The target is a DUF6429 domain-containing protein from unclassified Parabacteroides.

Target sequence: MKTIDEVKRDLTLILLYLNSWEEQAHVPYRRSWKGYDFDDIDKLIEQEFISGKHTSKSISFYEEGIAKAKELAKEYGIEV

Starting nanobody, numbered sequentially along the chain: EVQLVESGGGLVQAGGSLRLSCVASGIKSRLLFMAWYRQPPGNERDWVATIGTRSPYYADSVKGRFTVSRDNAKNTLYLQMNSLEPEDTATYYCWDLRYEIWGQGTLVTVSS

Computed backbone of the complex, before any changes:
Amino acid sequence: MKTIDEVKRDLTLILLYLNSWEEQAHVPYRRSWKGYDFDDIDKLIEQEFISGKHTSKSISFYEEGIAKAKELAKEYGIEV
Amino acid sequence: EVQLVESGGGLVQAGGSLRLSCVASGIKSRLLFMAWYRQPPGNERDWVATIGTRSPYYADSVKGRFTVSRDNAKNTLYLQMNSLEPEDTATYYCWDLRYEIWGQGTLVTVSS
Repeated sequence: MKTIDEVKRDLTLILLYLNSWEEQAHVPYRRSWKGYDFDDIDKLIEQEFISGKHTSKSISFYEEGIAKAKELAKEYGIEV
Repeated sequence: EVQLVESGGGLVQAGGSLRLSCVASGIKSRLLFMAWYRQPPGNERDWVATIGTRSPYYADSVKGRFTVSRDNAKNTLYLQMNSLEPEDTATYYCWDLRYEIWGQGTLVTVSS
């Protein structure tokens, strides 16, 4: 069903979310450090789940990316 | 470079309405999270409202009276302020959460 590459990208988005922090306490604006495969990060940026410059050490979540990460976490049996 | 320019402030009677605008320039991707803050004279900046790609968020003091919205085609953020009170008197600032930049501010004065 899913390819290994698709699974790796799913897990990357999940890990970005699990390691994310709220930038401002009253707003669900989350950021997370990079440190994952560049091709997976670039694809997630292309899909507009996250935003980030190539020179930045961190990414910012779009709301759609947070929603997708939670959906995928549930699909993989991870409580979030 | 990314720049934010606010407009629409002015003097208004209590109970009145104003609509503020914030035009963003130099942005190549879609807007992420953008916010309105306000700074009453002699006080700290207080959060007013934030809008993401889907949902708005409001401070309790403005819920039901203020509406934040955006027009992505114009890269413009709006704040519709209704039922204004003298306590709403402040300089209102636009803030881009991703780029961490402020606009110059626009003054709103609500007279009793």

All structures and binding changes described here are computed predictions, unconfirmed by measurement.

For p.Arg54Met, in the binder's CDR2, the predicted binding verdict is neutral. Arg54 only grazes the target's Glu63 and Glu64, so there may be little to lose, though the variant's placement is uncertain. The starting design stays.

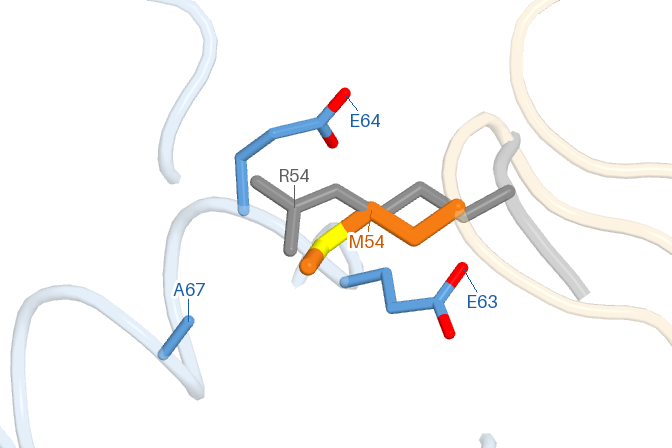
The p.Arg54Met site near target Glu63, Glu64 and Ala67, with the old side chain gray, the new one orange and target residues blue. In every panel, a dashed line is a polar contact in that particular model; a bond that most other predictions lack is treated as absent in the text.

The predicted effect of p.Tyr57Lys + p.Tyr99Ile on binding is detrimental. Binder Tyr57 rests against target Pro28 and hydrogen-bonds to Glu63, while binder Tyr99 has no consistent partner. Losing Tyr57 is a tempting explanation, but the replacements come together and yield no reliable pose.

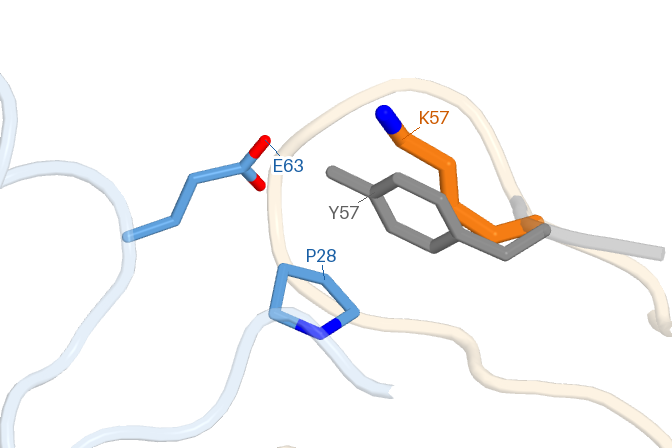
The p.Tyr57Lys site beside target Pro28 and Glu63.

Introduced into CDR2, p.Gly52Arg is expected to be neutral for binding. The glycine hardly reaches the target's Glu63, whereas arginine packs against it and hydrogen-bonds to the target's Pro28 backbone. The binder shifts, gaining contacts with target Glu48 while its own Arg30 and Phe33 lose packing, so the changes may cancel.

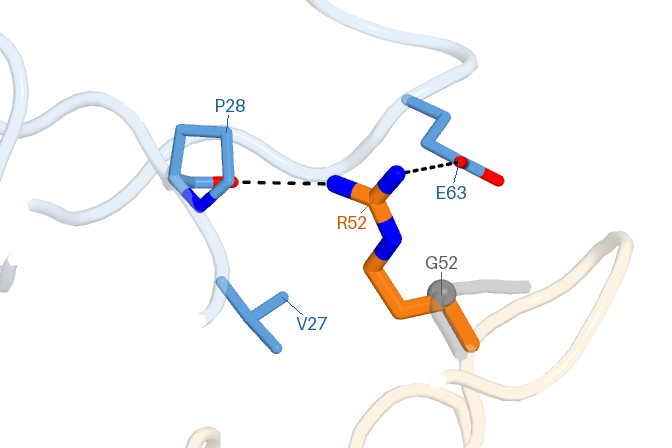
The p.Gly52Arg site with target Val27, Pro28 and Glu63.

If the binder is given p.Gly52Met instead, it is predicted to bind about as well as before. Methionine replaces a residue with almost no contact, but the complex is too uncertain to show what it does.

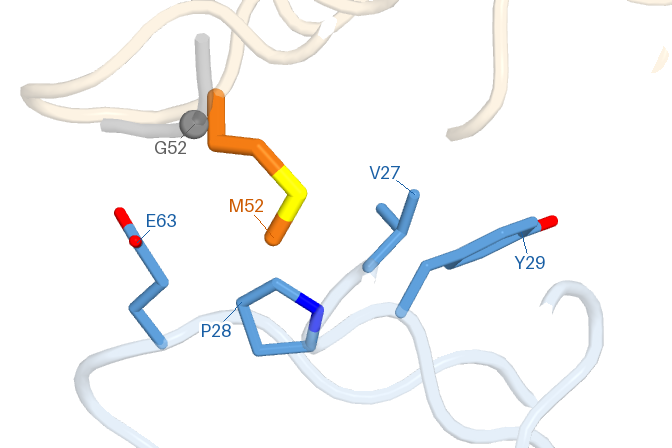
The p.Gly52Met site with target Val27, Pro28, Tyr29 and Glu63.

Looking at p.Phe33Gly + p.Arg98Lys, the computed verdict is neutral. In CDR1, glycine gives up Phe33's packing against target Val27, Pro28, Tyr29 and Glu63. In CDR3, lysine loses Arg98's hydrogen bonds to target Ser51 and Tyr62. The binder's Arg30 backbone gains a bond to Tyr62, which hardly explains why so much loss is tolerated.

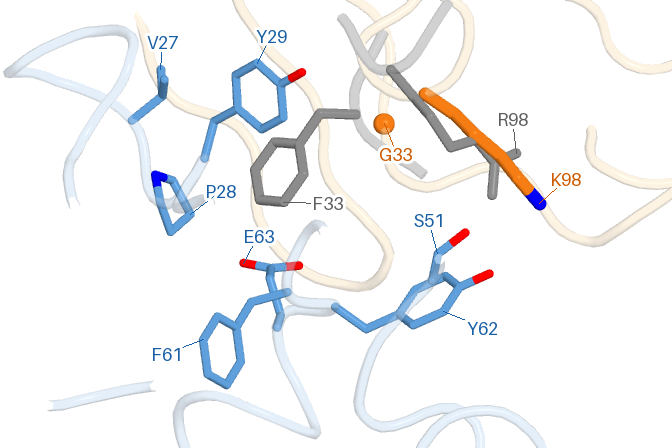
The p.Phe33Gly + p.Arg98Lys sites with target Val27 to Tyr29, Ser51 and Phe61 to Glu63.

The modelled effect of p.Arg98Trp on binding is neutral. Tryptophan trades those same hydrogen bonds for packing against target Arg31, Gly52, Lys53, Ile59 and Ser60, plausibly an even exchange.

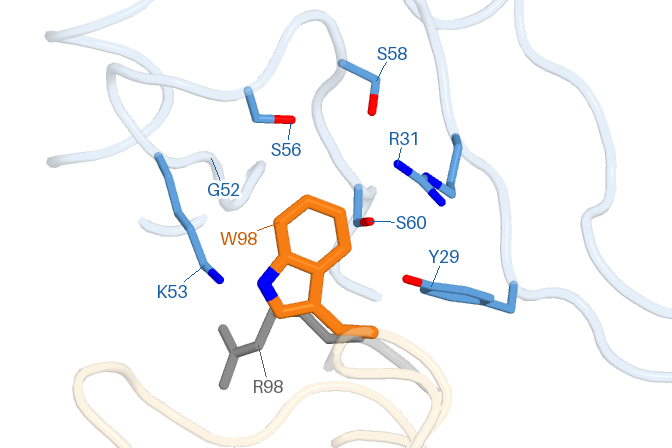
The p.Arg98Trp site among target residues including Arg31, Gly52, Lys53 and Ser60.

Introduced into CDR1, p.Ser29Thr is a neutral change for predicted binding. Serine merely brushes target Tyr62, and threonine finds no lasting contact. The starting sequence is still the best design so far.

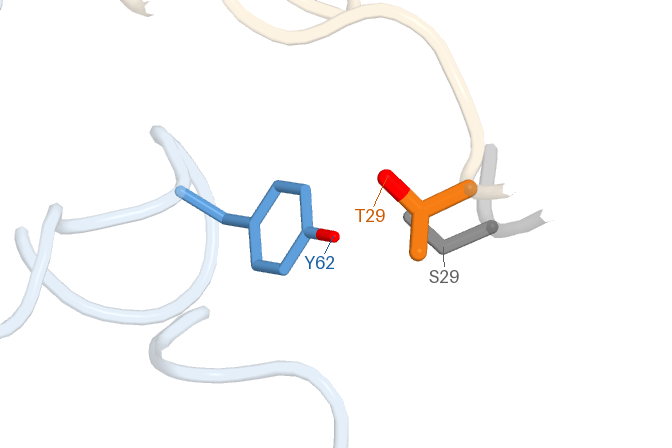
The p.Ser29Thr site near target Tyr62.

Given p.Phe33Asp, the binder is predicted to bind far better. The phenyl ring's broad packing gives way to a short side chain that sits against target Tyr62 and hydrogen-bonds to the backbone of Glu63. A carboxylate can accept a bond from a backbone NH, which may be why it suits a spot beside acidic residues.

The pose also shifts: binder Leu32, Trp47 and Thr53 gain packing against target Glu48, Pro28 and Glu64, respectively. Binder Arg30 loses its salt bridge to Glu64, and binder Tyr37 its bond to target Gln24. This variant becomes the best design so far.

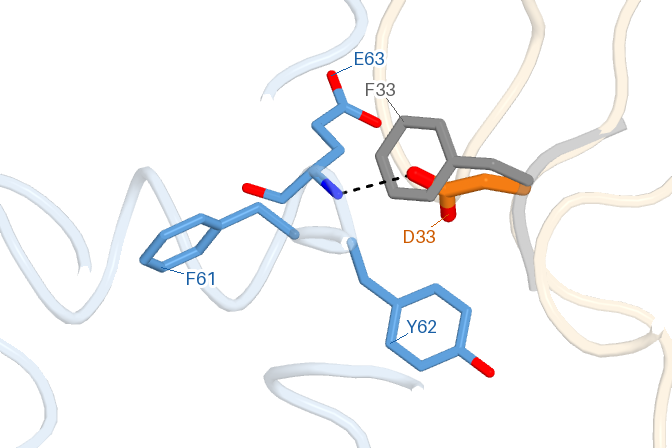
The p.Phe33Asp site with target Phe61, Tyr62 and Glu63, the old binder overlaid on the new pose.

For p.Tyr99Asn, in CDR3, the predicted binding verdict is unfavorable. Both residues only skim target Lys53, so the contacts do not explain the decline.

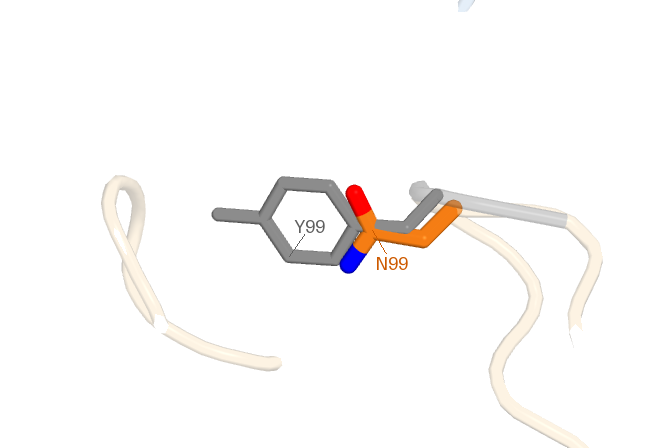
The p.Tyr99Asn site, with no target residue near enough to draw.

The computed effect of p.Trp95Tyr on binding is strongly detrimental. Either ring makes only marginal contact with target Tyr29, but binder Arg98 loses a backbone hydrogen bond to target Ser51. The larger tryptophan may help hold CDR3 in shape.

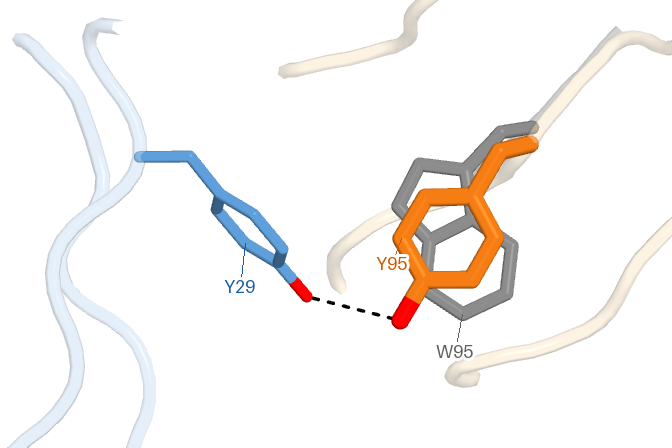
The p.Trp95Tyr site beside target Tyr29.

Introduced together, p.Asp33Gly + p.Arg98Met are a large setback for predicted binding. In the current pose, binder Arg98 forms a salt bridge with target Glu48 and hydrogen bonds with Ser51 and Tyr62. Methionine lacks its charge, and glycine removes the side chain that bonds to the target's Glu63 backbone. Either loss could matter, and the variant cannot be placed reliably.

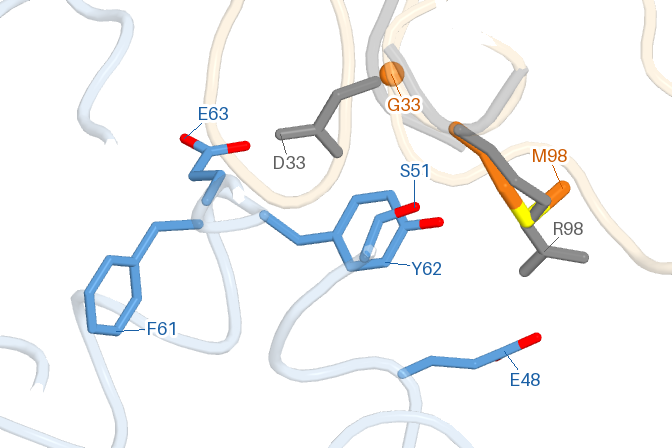
The p.Asp33Gly + p.Arg98Met variant overlaid on the earlier pose, with target Glu48, Ser51 and Phe61 to Glu63.

If the binder is given p.Ser55Gly, it is expected to bind better. Neither residue does more than graze target Glu63, but CDR2 neighbors Thr50, Arg54 and Tyr57 gain packing against target Pro28, Ala67 and Glu63, respectively. Glycine's backbone freedom may let the loop settle, although binder Arg98 loses packing against target Tyr62. Gly55 joins Asp33 in the best design so far.

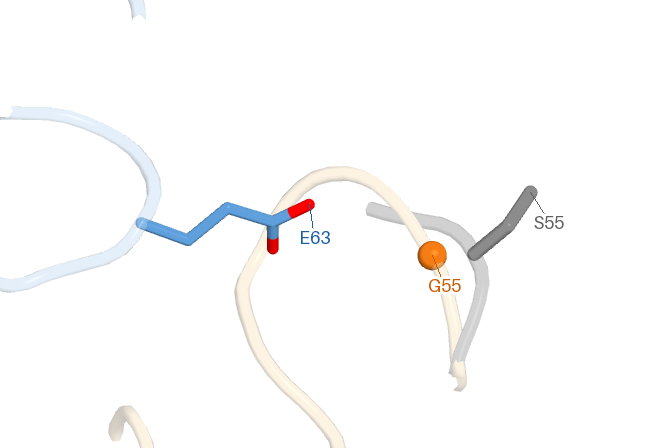
The p.Ser55Gly site near target Glu63.

Looking at p.Gly55Arg + p.Glu100Phe, the predicted verdict is unfavorable. Arg55 adds a backbone hydrogen bond to target Glu63, while in CDR3, Phe100 swaps a salt bridge with target Arg31 for packing against Ser60. The cost could lie in the lost charge pair, reduced loop flexibility, or both.

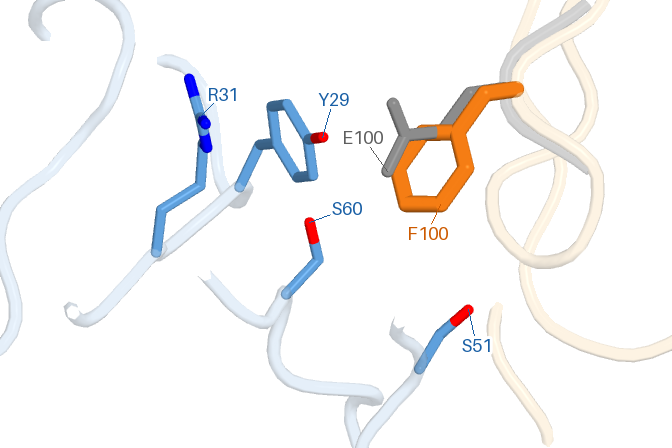
The p.Glu100Phe site with target Tyr29, Arg31, Ser51 and Ser60.

The modelled effect of p.Arg54Ser + p.Tyr99Trp on binding is severely detrimental. Binder Arg54 by now packs against target Glu63 and Ala67 and forms a salt bridge with Glu64. Serine hydrogen-bonds to Glu63 but lacks that reach and charge. Trp99, like the tyrosine, scarcely meets target Lys53. The contacts point toward position 54, but position 99 has already proved sensitive on its own.

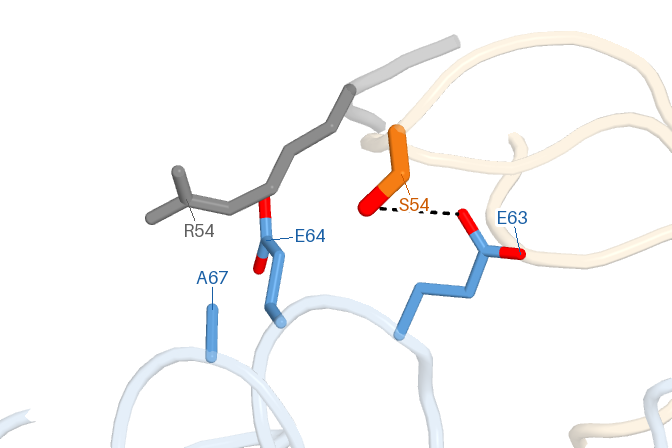
The p.Arg54Ser site with target Glu63, Glu64 and Ala67.

Introduced alone, p.Arg98Tyr is a major setback for predicted binding. No dependable pose emerges, but tyrosine cannot reproduce the salt bridge to target Glu48. The starting design lacks that bridge, which may explain why it tolerates an aromatic residue here.

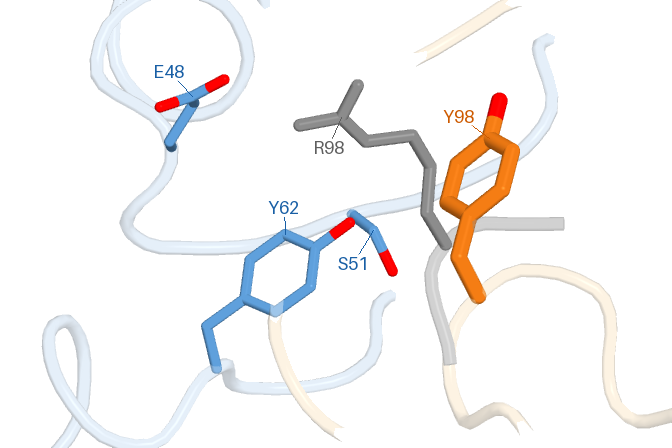
The p.Arg98Tyr site with target Glu48, Ser51 and Tyr62.

Given p.Asp33Tyr + p.Thr53Asn, the binder is predicted to bind better. Tyr33 keeps the packing against target Tyr62, adds packing against Glu63, and hydrogen-bonds to the backbone of Pro28 instead of Glu63. Asn53 retains the backbone bond to target Glu63 but drops threonine's bond to Glu64. Binder Arg98 also loses its bonds to target Ser51 and Tyr62. A ring with a polar tip may outweigh these losses, though neither replacement is tested alone. Both carry forward.

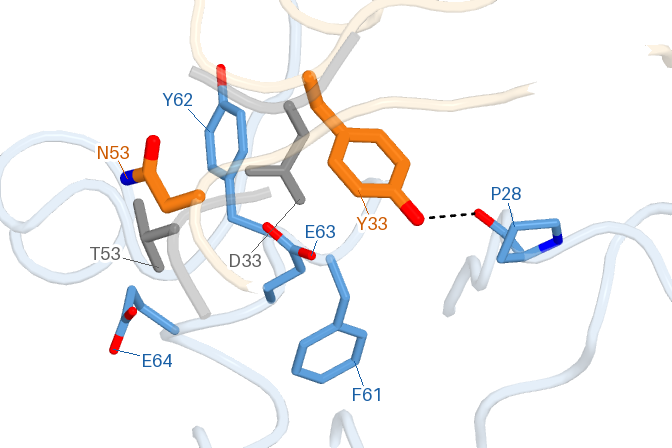
The p.Asp33Tyr + p.Thr53Asn sites with target Pro28 and Phe61 to Glu64.

For p.Gly52Phe + p.Arg54Thr, the computed binding verdict is strongly unfavorable. Phe52 adds packing against target Val27, Pro28 and Glu63, while Thr54 still contacts Glu63 but forfeits the Glu64 salt bridge. The pose shifts, and binder Tyr33 and Trp47 lose their hold on target Pro28. Added bulk, lost charge or both may be responsible, and neither replacement is kept.

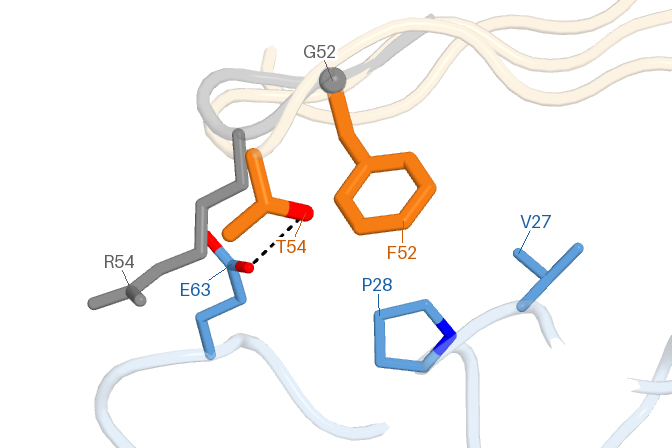
The p.Gly52Phe + p.Arg54Thr sites with target Val27, Pro28 and Glu63, the old binder overlaid on the new pose.

The best design overall carries p.Phe33Tyr + p.Thr53Asn + p.Ser55Gly. It is predicted to bind far better than the start, with a confidently modelled interface.

Final sequence: EVQLVESGGGLVQAGGSLRLSCVASGIKSRLLYMAWYRQPPGNERDWVATIGNRGPYYADSVKGRFTVSRDNAKNTLYLQMNSLEPEDTATYYCWDLRYEIWGQGTLVTVSS

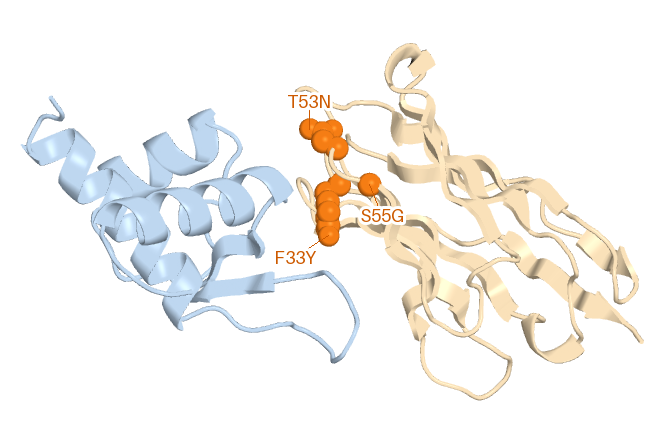
The final complex, with the target pale blue, the binder pale orange and side chains that differ from the start as orange spheres.

The predictions favor a binder that engages the target's Val27 to Tyr29 loop, its Tyr62 to Glu64 stretch, and Glu48. At binder position 33, they favor a side chain that both packs and hydrogen-bonds to the target backbone, as aspartate does, or tyrosine alongside Asn53. Binder Arg30 and Arg98 pair with target Glu48, and binder Arg54 with target Glu64. Around them, the binder's Leu32, Trp47, Tyr57, Trp95 and Leu97 supply nonpolar and aromatic packing, while glycine at 55 appears to help CDR2 fit.

In this pose, the predictions argue against removing the positive charge at binder position 98 and probably 54, and against replacing Trp95 or Tyr99, however modest their contacts look. Paired replacements suggest, less firmly, keeping Tyr57 and Glu100. Larger side chains at position 52 bring no predicted benefit, even when they add contacts.